# Substitutions in a nanobody designed against an archaeal PIN domain

The starting design was a 126-residue nanobody (VHH) set against a mostly helical face of a PIN domain-containing protein from a Candidatus Woesearchaeota archaeon. All complexes described here were modeled, so both structures and binding outcomes are predictions rather than measurements.

Target: MNYFFDTYALIELIEGNEQYKKYFSETVITLRDNLAEMYYFLLKTYGEKKALFYCEKFSRIVVDFPLSAISKAMLFRYANKKKKLSYIDSFGYTYALEHDLAFVTGDRAFKGMKNVEIVR

Starting design: EVQLVESGGGLVQPGGSLRLSCAASGRTFSTHSMAWFRQAPGQEREFVAGIGIKPDSTLYADSVRGRFTNSRDNSKNTLYLQMNSLRAEDTAVYYCAAEEGLSEKHLIFINLLDYWGQGTLVTVSS

Co-folded model of the target and the binder:
């Protein structure tokens, strides 16, 4: 029932990817860093007006990433360093796993990992 | 600053048809994506149908695809849901919702929709 969207998933939703309709009735959350990454993408692609609009709208689903969670996220990234996972995805995935959320991403580097839904 | 009022609910027999309307007032209807959600007793609200700014931007939940048709008339600031082949499991309060969007294709989550109507009850019972 509860889902974590990474930056890819947020952007695909904004761009109208119909594969994401199954999430419309669901509780979705993300991190501040995912919003920052989304903002930068939208700024480059569509301009400041669209970037600001969606950043403000999605701010309502941002959850806090506690400092105590940094070590688990970085250990995960280190253990998987050959996959070249970003810091932001490492924060998002380990947060999702800790809170028993499904991690929704388009990045196939997460294929086969626990609690992952790959939606392209 | 946008108000949504649903109408057209009522009692109907299984296999019957019903047309819901959602009248919008306030700001420009044509710049908003619109959606129908429904809530059966003891259940959470679920997505039924969405429509973006463009007429061909409709989406449907799998449970209603082929039976329900979502449409909008921007000249009347009204969203419609034509419901055919109704079943007992379609019994619910139906809510109209809207969100301001800059994308013609944009449909977003229940907890991000800006405006909601009061709902109209649809009862499918023999």
């Amino acid at each position: 029932m509860n889902y974590f969207f990474d930056t890819y998933a947020l952007i695909e939703l904004i761009e109208g990817n119909e594969q994401y309709k199954k999430y419309f009735s669901e509780t979705v959350i993300t991190l501040r860093d995912n919003l920052a990454e989304m903002y930068y993408f939208l700024l480059k692609t569509y301009g400041e007006k669209k970037a600001l609009f969606y950043c403000e709208k999605f701010s309502r689903i941002v959850v806090d990433f506690p400092l105590s969670a940094i070590s688990k996220a970085m250990l995960f990234r280190y253990a998987n360093k050959k996959k070249k996972l970003s810091y932001i995805d490492s924060f998002g995935y380990t947060y999702a796993l800790e809170h028993d959320l499904a991690f929704v991403t388009g990045d196939r580097a997460f294929k086969g990992m626990k609690n992952v839904e790959i939606v392209r | 600053e946008v108000q949504l009022v649903e109408s057209g609910g009522g009692l109907v027999q299984p296999g019957g048809s019903l047309r819901l309307s959602c009248a919008a007032s306030g700001r420009t209807f044509s710049t908003h994506s619109m959606a129908w959600f429904r809530q059966a007793p003891g259940q959470e609200r679920e997505f039924v149908a969405g429509i973006g700014i463009k007429p061909d931007s409709t989406l449907y939940a799998d449970s209603v695809r082929g039976r329900f048709t979502n449409s909008r008339d921007n000249s009347k600031n009204t969203l419609y849901l034509q419901m055919n082949s109704l079943r007992a499991e379609d019994t619910a309060v139906y809510y109209c919702a809207a969100e301001e969007g800059l994308s013609e294709k944009h449909l977003i989550f229940i907890n991000l929709l800006d405006y909601w109507g009061q709902g109209t009850l649809v009862t499918v019972s023999s």

Residues are numbered sequentially along each chain, without an antibody numbering scheme. The binder's framework and CDR2 lay against target Lys21, Phe24 and Ser25. Its CDR3 loop covered a hydrophobic patch that included target Leu13, Phe24 and Phe58, with Glu99 and Asp114 forming salt bridges at the basic edge. This design was the first reference, the best so far, on which variants were built.

## Variant 1: I108F and L112F

In CDR3, Ile108 grazed target Phe24, while Leu112 lay against target Lys57, Phe58, Arg60 and Ile61. With phenylalanine at both positions, the variant was predicted to bind better and became the reference. Phe108 rested on Phe24, and Phe112 on Lys57 and Phe58. Aromatic rings plausibly suited these aromatic neighbors, although neither substitution was tested alone.

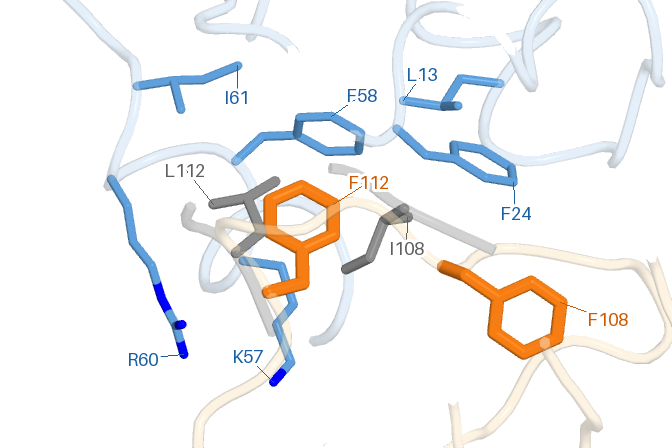
L112F and I108F near target Phe24, Lys57 and Phe58, with old side chains gray, new ones orange and target residues blue. These views use one predicted model apiece and draw its polar contacts as dashes; only those that persist from model to model count as bonds in the text.

## Variant 2: K105V

Binder Lys105 leaned on target Glu15. Valine was predicted to be tolerated, with no clear gain, and was not kept. It touched target Ile14 and Tyr54 instead, perhaps trading one modest contact for another.

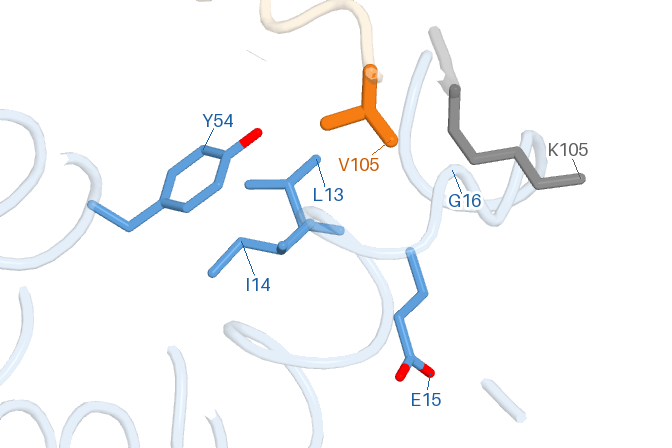
K105V near target Ile14, Glu15 and Tyr54.

## Variant 3: I110L and F112V

Ile110 touched target Phe24 and Ser25 and shared a backbone hydrogen bond with Phe24; Phe112 covered target Lys57 and Phe58. The variant came out behind in the prediction. Leu110 shifted to target Leu13 without that bond, and Val112 met target Arg60 and Ile61. Losing either the backbone anchor or the ring could have been responsible.

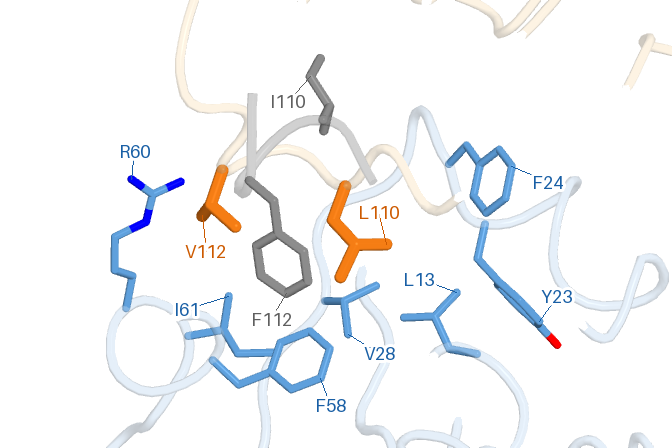
I110L and F112V near target Leu13, Phe24, Phe58 and Ile61.

## Variant 4: F112G

Glycine removed the ring that lay on target Lys57 and Phe58. The result was expected to be a weaker binder. Gly112 only brushed the target, and binder Phe47 and Ile110 lost their hydrogen bonds, suggesting that the ring also steadied other parts of the interface.

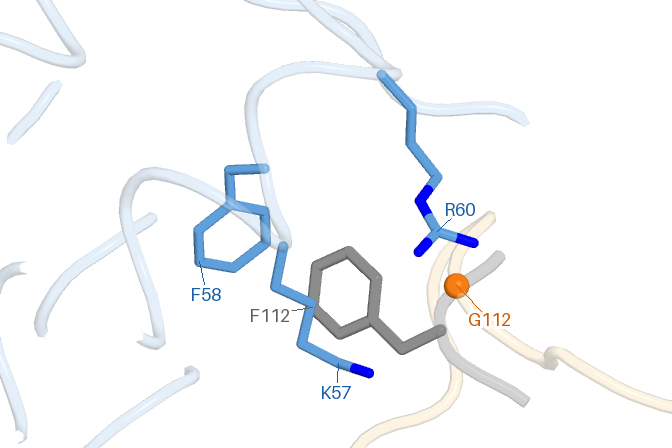
F112G near target Lys57, Phe58 and Arg60.

## Variant 5: K105L and I110E

These substitutions replaced the lysine beside target Glu15 and the isoleucine anchored at target Phe24. Predicted binding was far worse, and no reliable complex emerged. A charge against the Phe24 ring may have been costly, but its effect was not isolated.

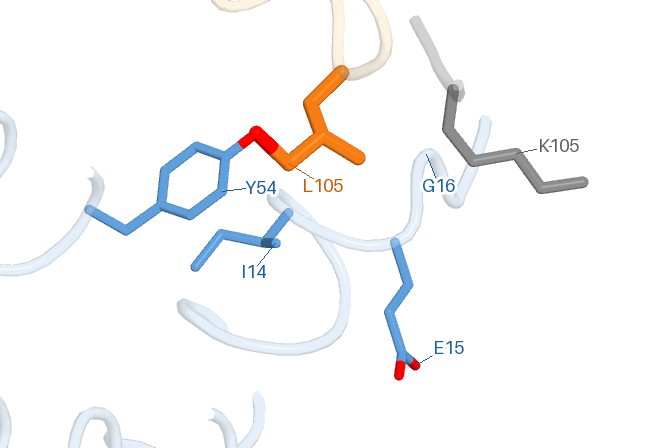
K105L near target Ile14, Glu15 and Tyr54.

## Variant 6: L107I and F109N

Leu107 contacted target Leu13 and Tyr54, and Phe109 contacted target Tyr23, Phe24 and Val28. The variant finished about level in the prediction, so the reference stayed. Ile107 additionally reached target Ile14 and Phe58, while Asn109 hydrogen-bonded to the backbone of target Tyr23 and Glu26. These gains may have offset the missing ring.

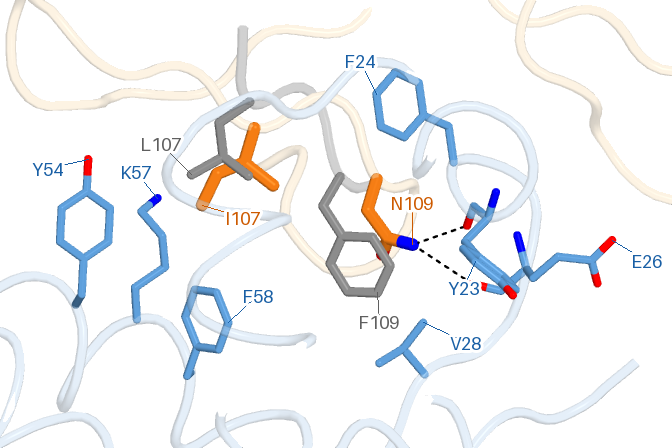
F109N and L107I near target Tyr23, Phe24, Glu26 and Tyr54.

## Variant 7: E99P and K105N

Glu99 formed a salt bridge with target Lys57, and Lys105 still touched target Glu15. Replacing both was predicted to be advantageous, and this variant became the reference. Pro99 scarcely reached Lys57, and Asn105 had no lasting partner, so the contacts did not explain the gain. Proline may have restricted the loop favorably.

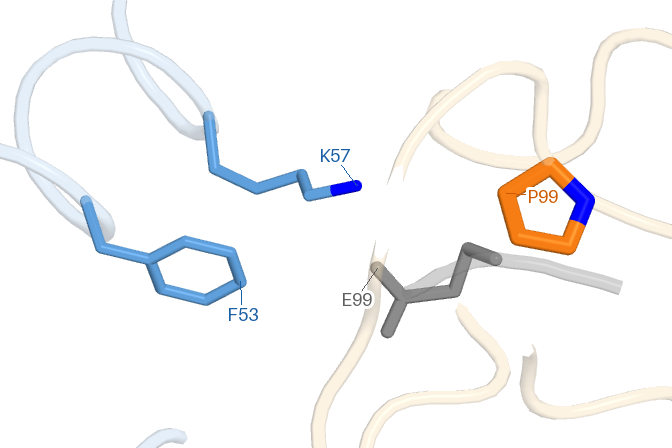
E99P near target Phe53 and Lys57.

## Variant 8: F108V and F112L

Aliphatic side chains replaced the rings at target Phe24 and at target Lys57 and Phe58. The variant was far inferior by the score. Val108 still touched Phe24, and Leu112 met target Phe58 and Ile61, but binder Glu104 and His106 lost contacts. Hydrophobicity alone was apparently insufficient at one or both positions.

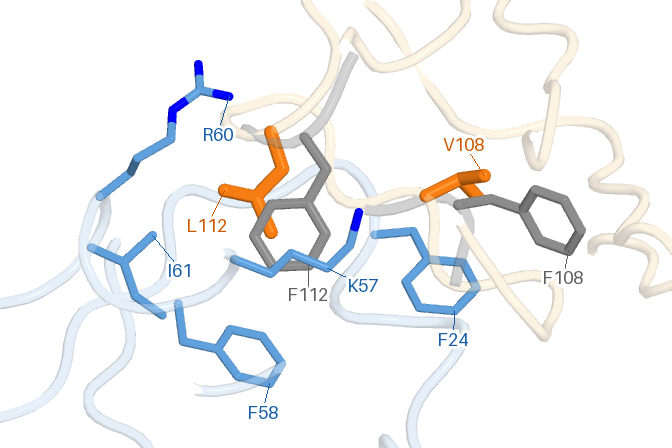
F112L and F108V near target Phe24, Lys57, Phe58 and Ile61.

## Variant 9: L102Y, E104D and F112Y

Leu102 skimmed target Phe53 and Lys57, Glu104 rested on target Tyr54, and Phe112 lay over target Lys57 and Phe58. Together, the substitutions were predicted to be severely damaging. The model gave no dependable placement, leaving their separate effects unresolved.

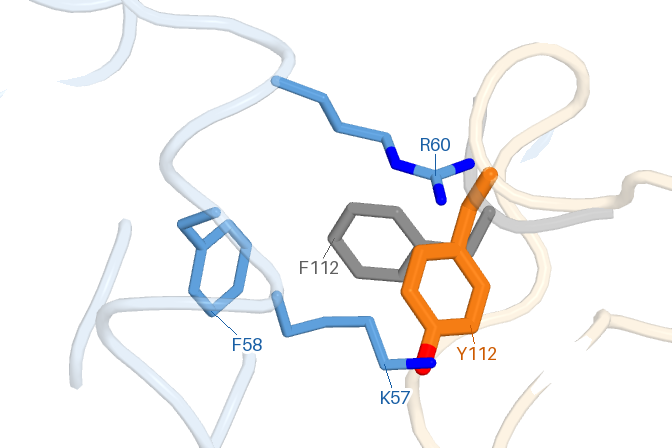
F112Y near target Lys57, Phe58 and Arg60, with the variant laid onto the earlier design's pose.

## Variant 10: L102Y, F108W and F112E

Besides changing the lightly engaged Leu102, this variant enlarged the ring on target Phe24 and put an acid in place of the ring on target Lys57 and Phe58. It fell far behind in the prediction, with no trustworthy binding geometry. Nearby positive charges evidently did not guarantee that glutamate would fit, though tyrosine or tryptophan could also have interfered.

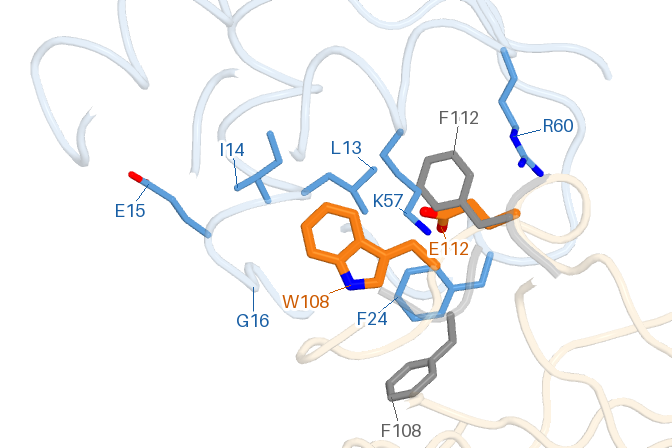
F112E and F108W near target Phe24, Lys57 and Arg60, with the variant superimposed on the earlier design's pose.

## Variant 11: I110E and F112L

Ile110 held target Phe24 and Ser25, and Phe112 covered target Lys57 and Phe58. The variant was expected to be a much weaker binder and could not be placed with confidence. Both variants carrying Glu110 had now fared badly, consistent with a need for a nonpolar residue there, although each contained another substitution.

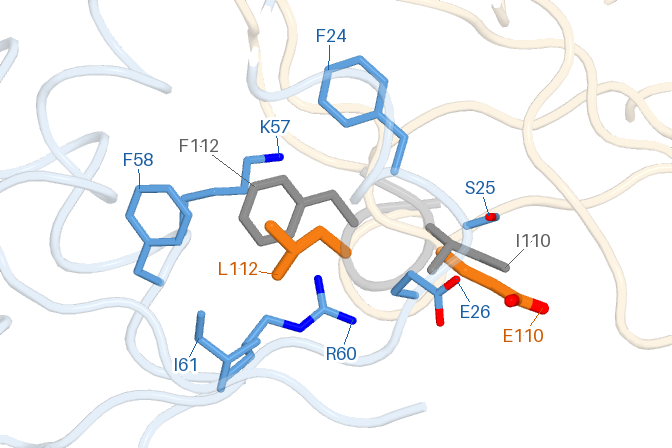
F112L and I110E near target Phe24, Ser25, Lys57 and Phe58.

## Variant 12: E104D and H106I

Glu104 lay against target Tyr54, while His106 touched target Ile14 and Gly16 and hydrogen-bonded to the Ile14 backbone. The variant was predicted to bind far worse. The shorter Asp104 hardly reached Tyr54, and Ile106, whose side chain cannot form hydrogen bonds, disengaged. This stretch of the loop probably depended on reach, polar bonding or both.

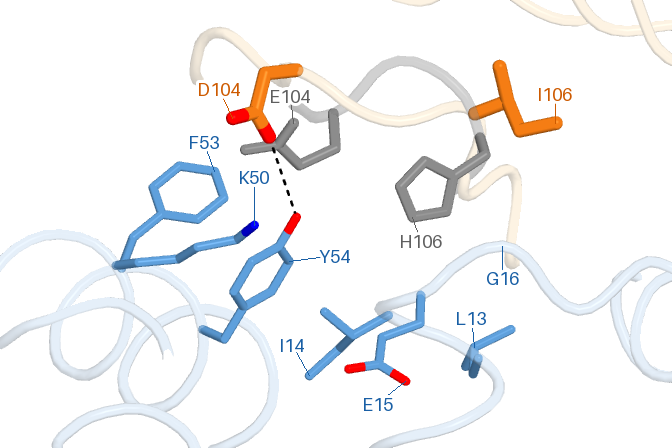
H106I and E104D near target Ile14, Gly16 and Tyr54.

## Variant 13: L107P and F109K

Leu107 sat on target Leu13 and Tyr54, and Phe109 on target Tyr23, Phe24 and Val28. The pair was predicted to be highly damaging, and the binder's placement was uncertain. Since neutral Asn109 had been accommodated alongside Ile107, a buried charge or a proline-distorted backbone seemed likelier causes than loss of the ring.

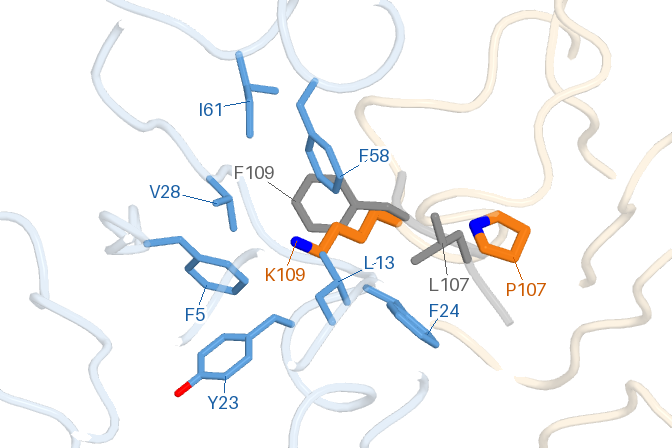
F109K and L107P near target Leu13, Tyr23, Phe24 and Val28, with the variant overlaid on the earlier design's pose.

## Variant 14: F112Y

This substitution added only a hydroxyl to the ring on target Lys57 and Phe58. The variant came out far behind in the prediction, without a convincing bound arrangement. The hydroxyl may have lacked room or a hydrogen-bonding partner. This substitution alone could have accounted for the outcome of variant 9.

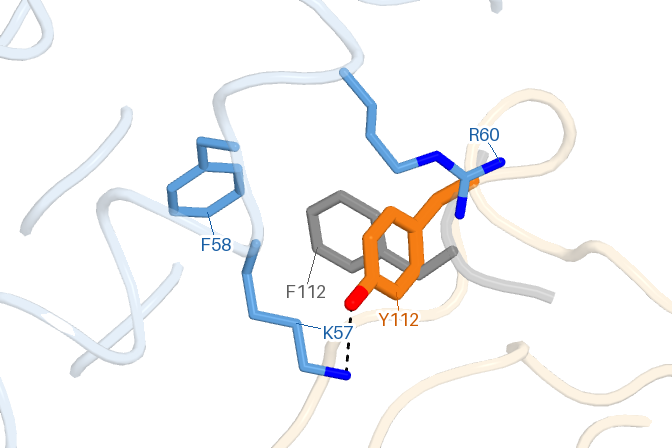
F112Y beside target Lys57, Phe58 and Arg60.

## Variant 15: P99Y

Pro99 made only glancing contact with target Lys57. The tyrosine variant was superior by the score and became the reference. Tyr99 lay against target Phe53 and Lys57, and binder Leu102 engaged target Lys50 and Phe53. The larger ring probably covered surface that proline could not reach, including the lysine's hydrocarbon stem.

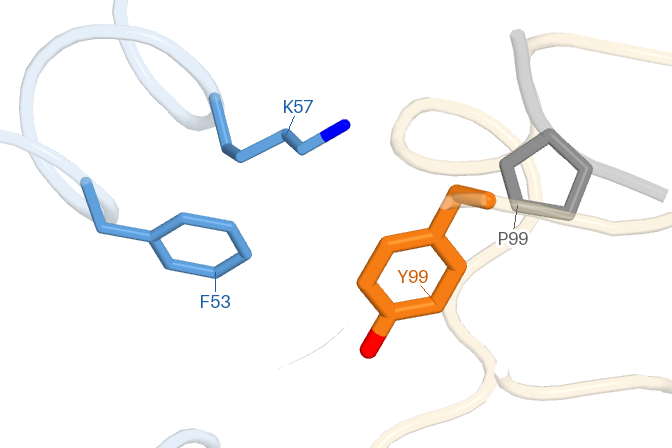
P99Y near target Phe53 and Lys57.

## Variant 16: G52S, N105V and N111F

Gly52 in CDR2 and Asn105 had no persistent target contacts; Asn111 touched target Ile61 and had a backbone hydrogen bond with target Arg60. The variant was expected to be a stronger binder and became the reference. Ser52 stayed clear of the target, Val105 met target Phe53 and Tyr54, and Phe111 added target Lys57 and Phe58 while keeping the bond. Broader nonpolar coverage probably helped, but no single substitution could be credited.

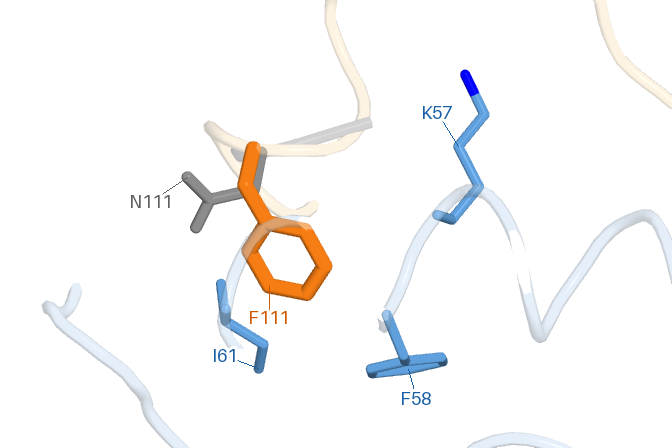
N111F near target Lys57, Phe58 and Ile61.

## The final design and the target's preferences

Variant 16 was the best overall, predicted to bind far better than the start through a confidently modeled interface. Relative to the start, it carried G52S, E99Y, K105V, I108F, N111F and L112F.

Final design: EVQLVESGGGLVQPGGSLRLSCAASGRTFSTHSMAWFRQAPGQEREFVAGISIKPDSTLYADSVRGRFTNSRDNSKNTLYLQMNSLRAEDTAVYYCAAYEGLSEVHLFFIFFLDYWGQGTLVTVSS

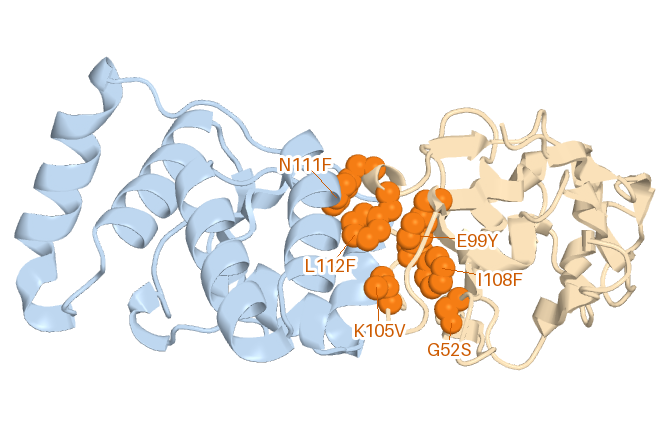
The whole final complex, with the target pale blue, the binder pale orange and side chains that differ from the start as orange spheres.

The predictions favored a largely aromatic, nonpolar CDR3. Binder Tyr99, Phe111 and Phe112 covered the target helix bearing Phe53, Lys57 and Phe58, with Leu102 and Val105 alongside. Around target Leu13 and Phe24, they favored aliphatic residues at binder positions 107 and 110 and phenylalanine at 108; position 109 accepted phenylalanine or, with Ile107, asparagine. Polar anchors remained, including the Ile110 backbone bond and the salt bridges from binder Asp62 to target Lys21 and from binder Asp114 to target Lys57 and Arg60.

The clearest substitutions to avoid were tyrosine and glycine at binder position 112. On evidence from combined substitutions only, the predictions also disfavored charges at 109, 110 and 112, proline at 107, smaller aliphatic residues at 108 and 112, and replacing Glu104 and His106 together.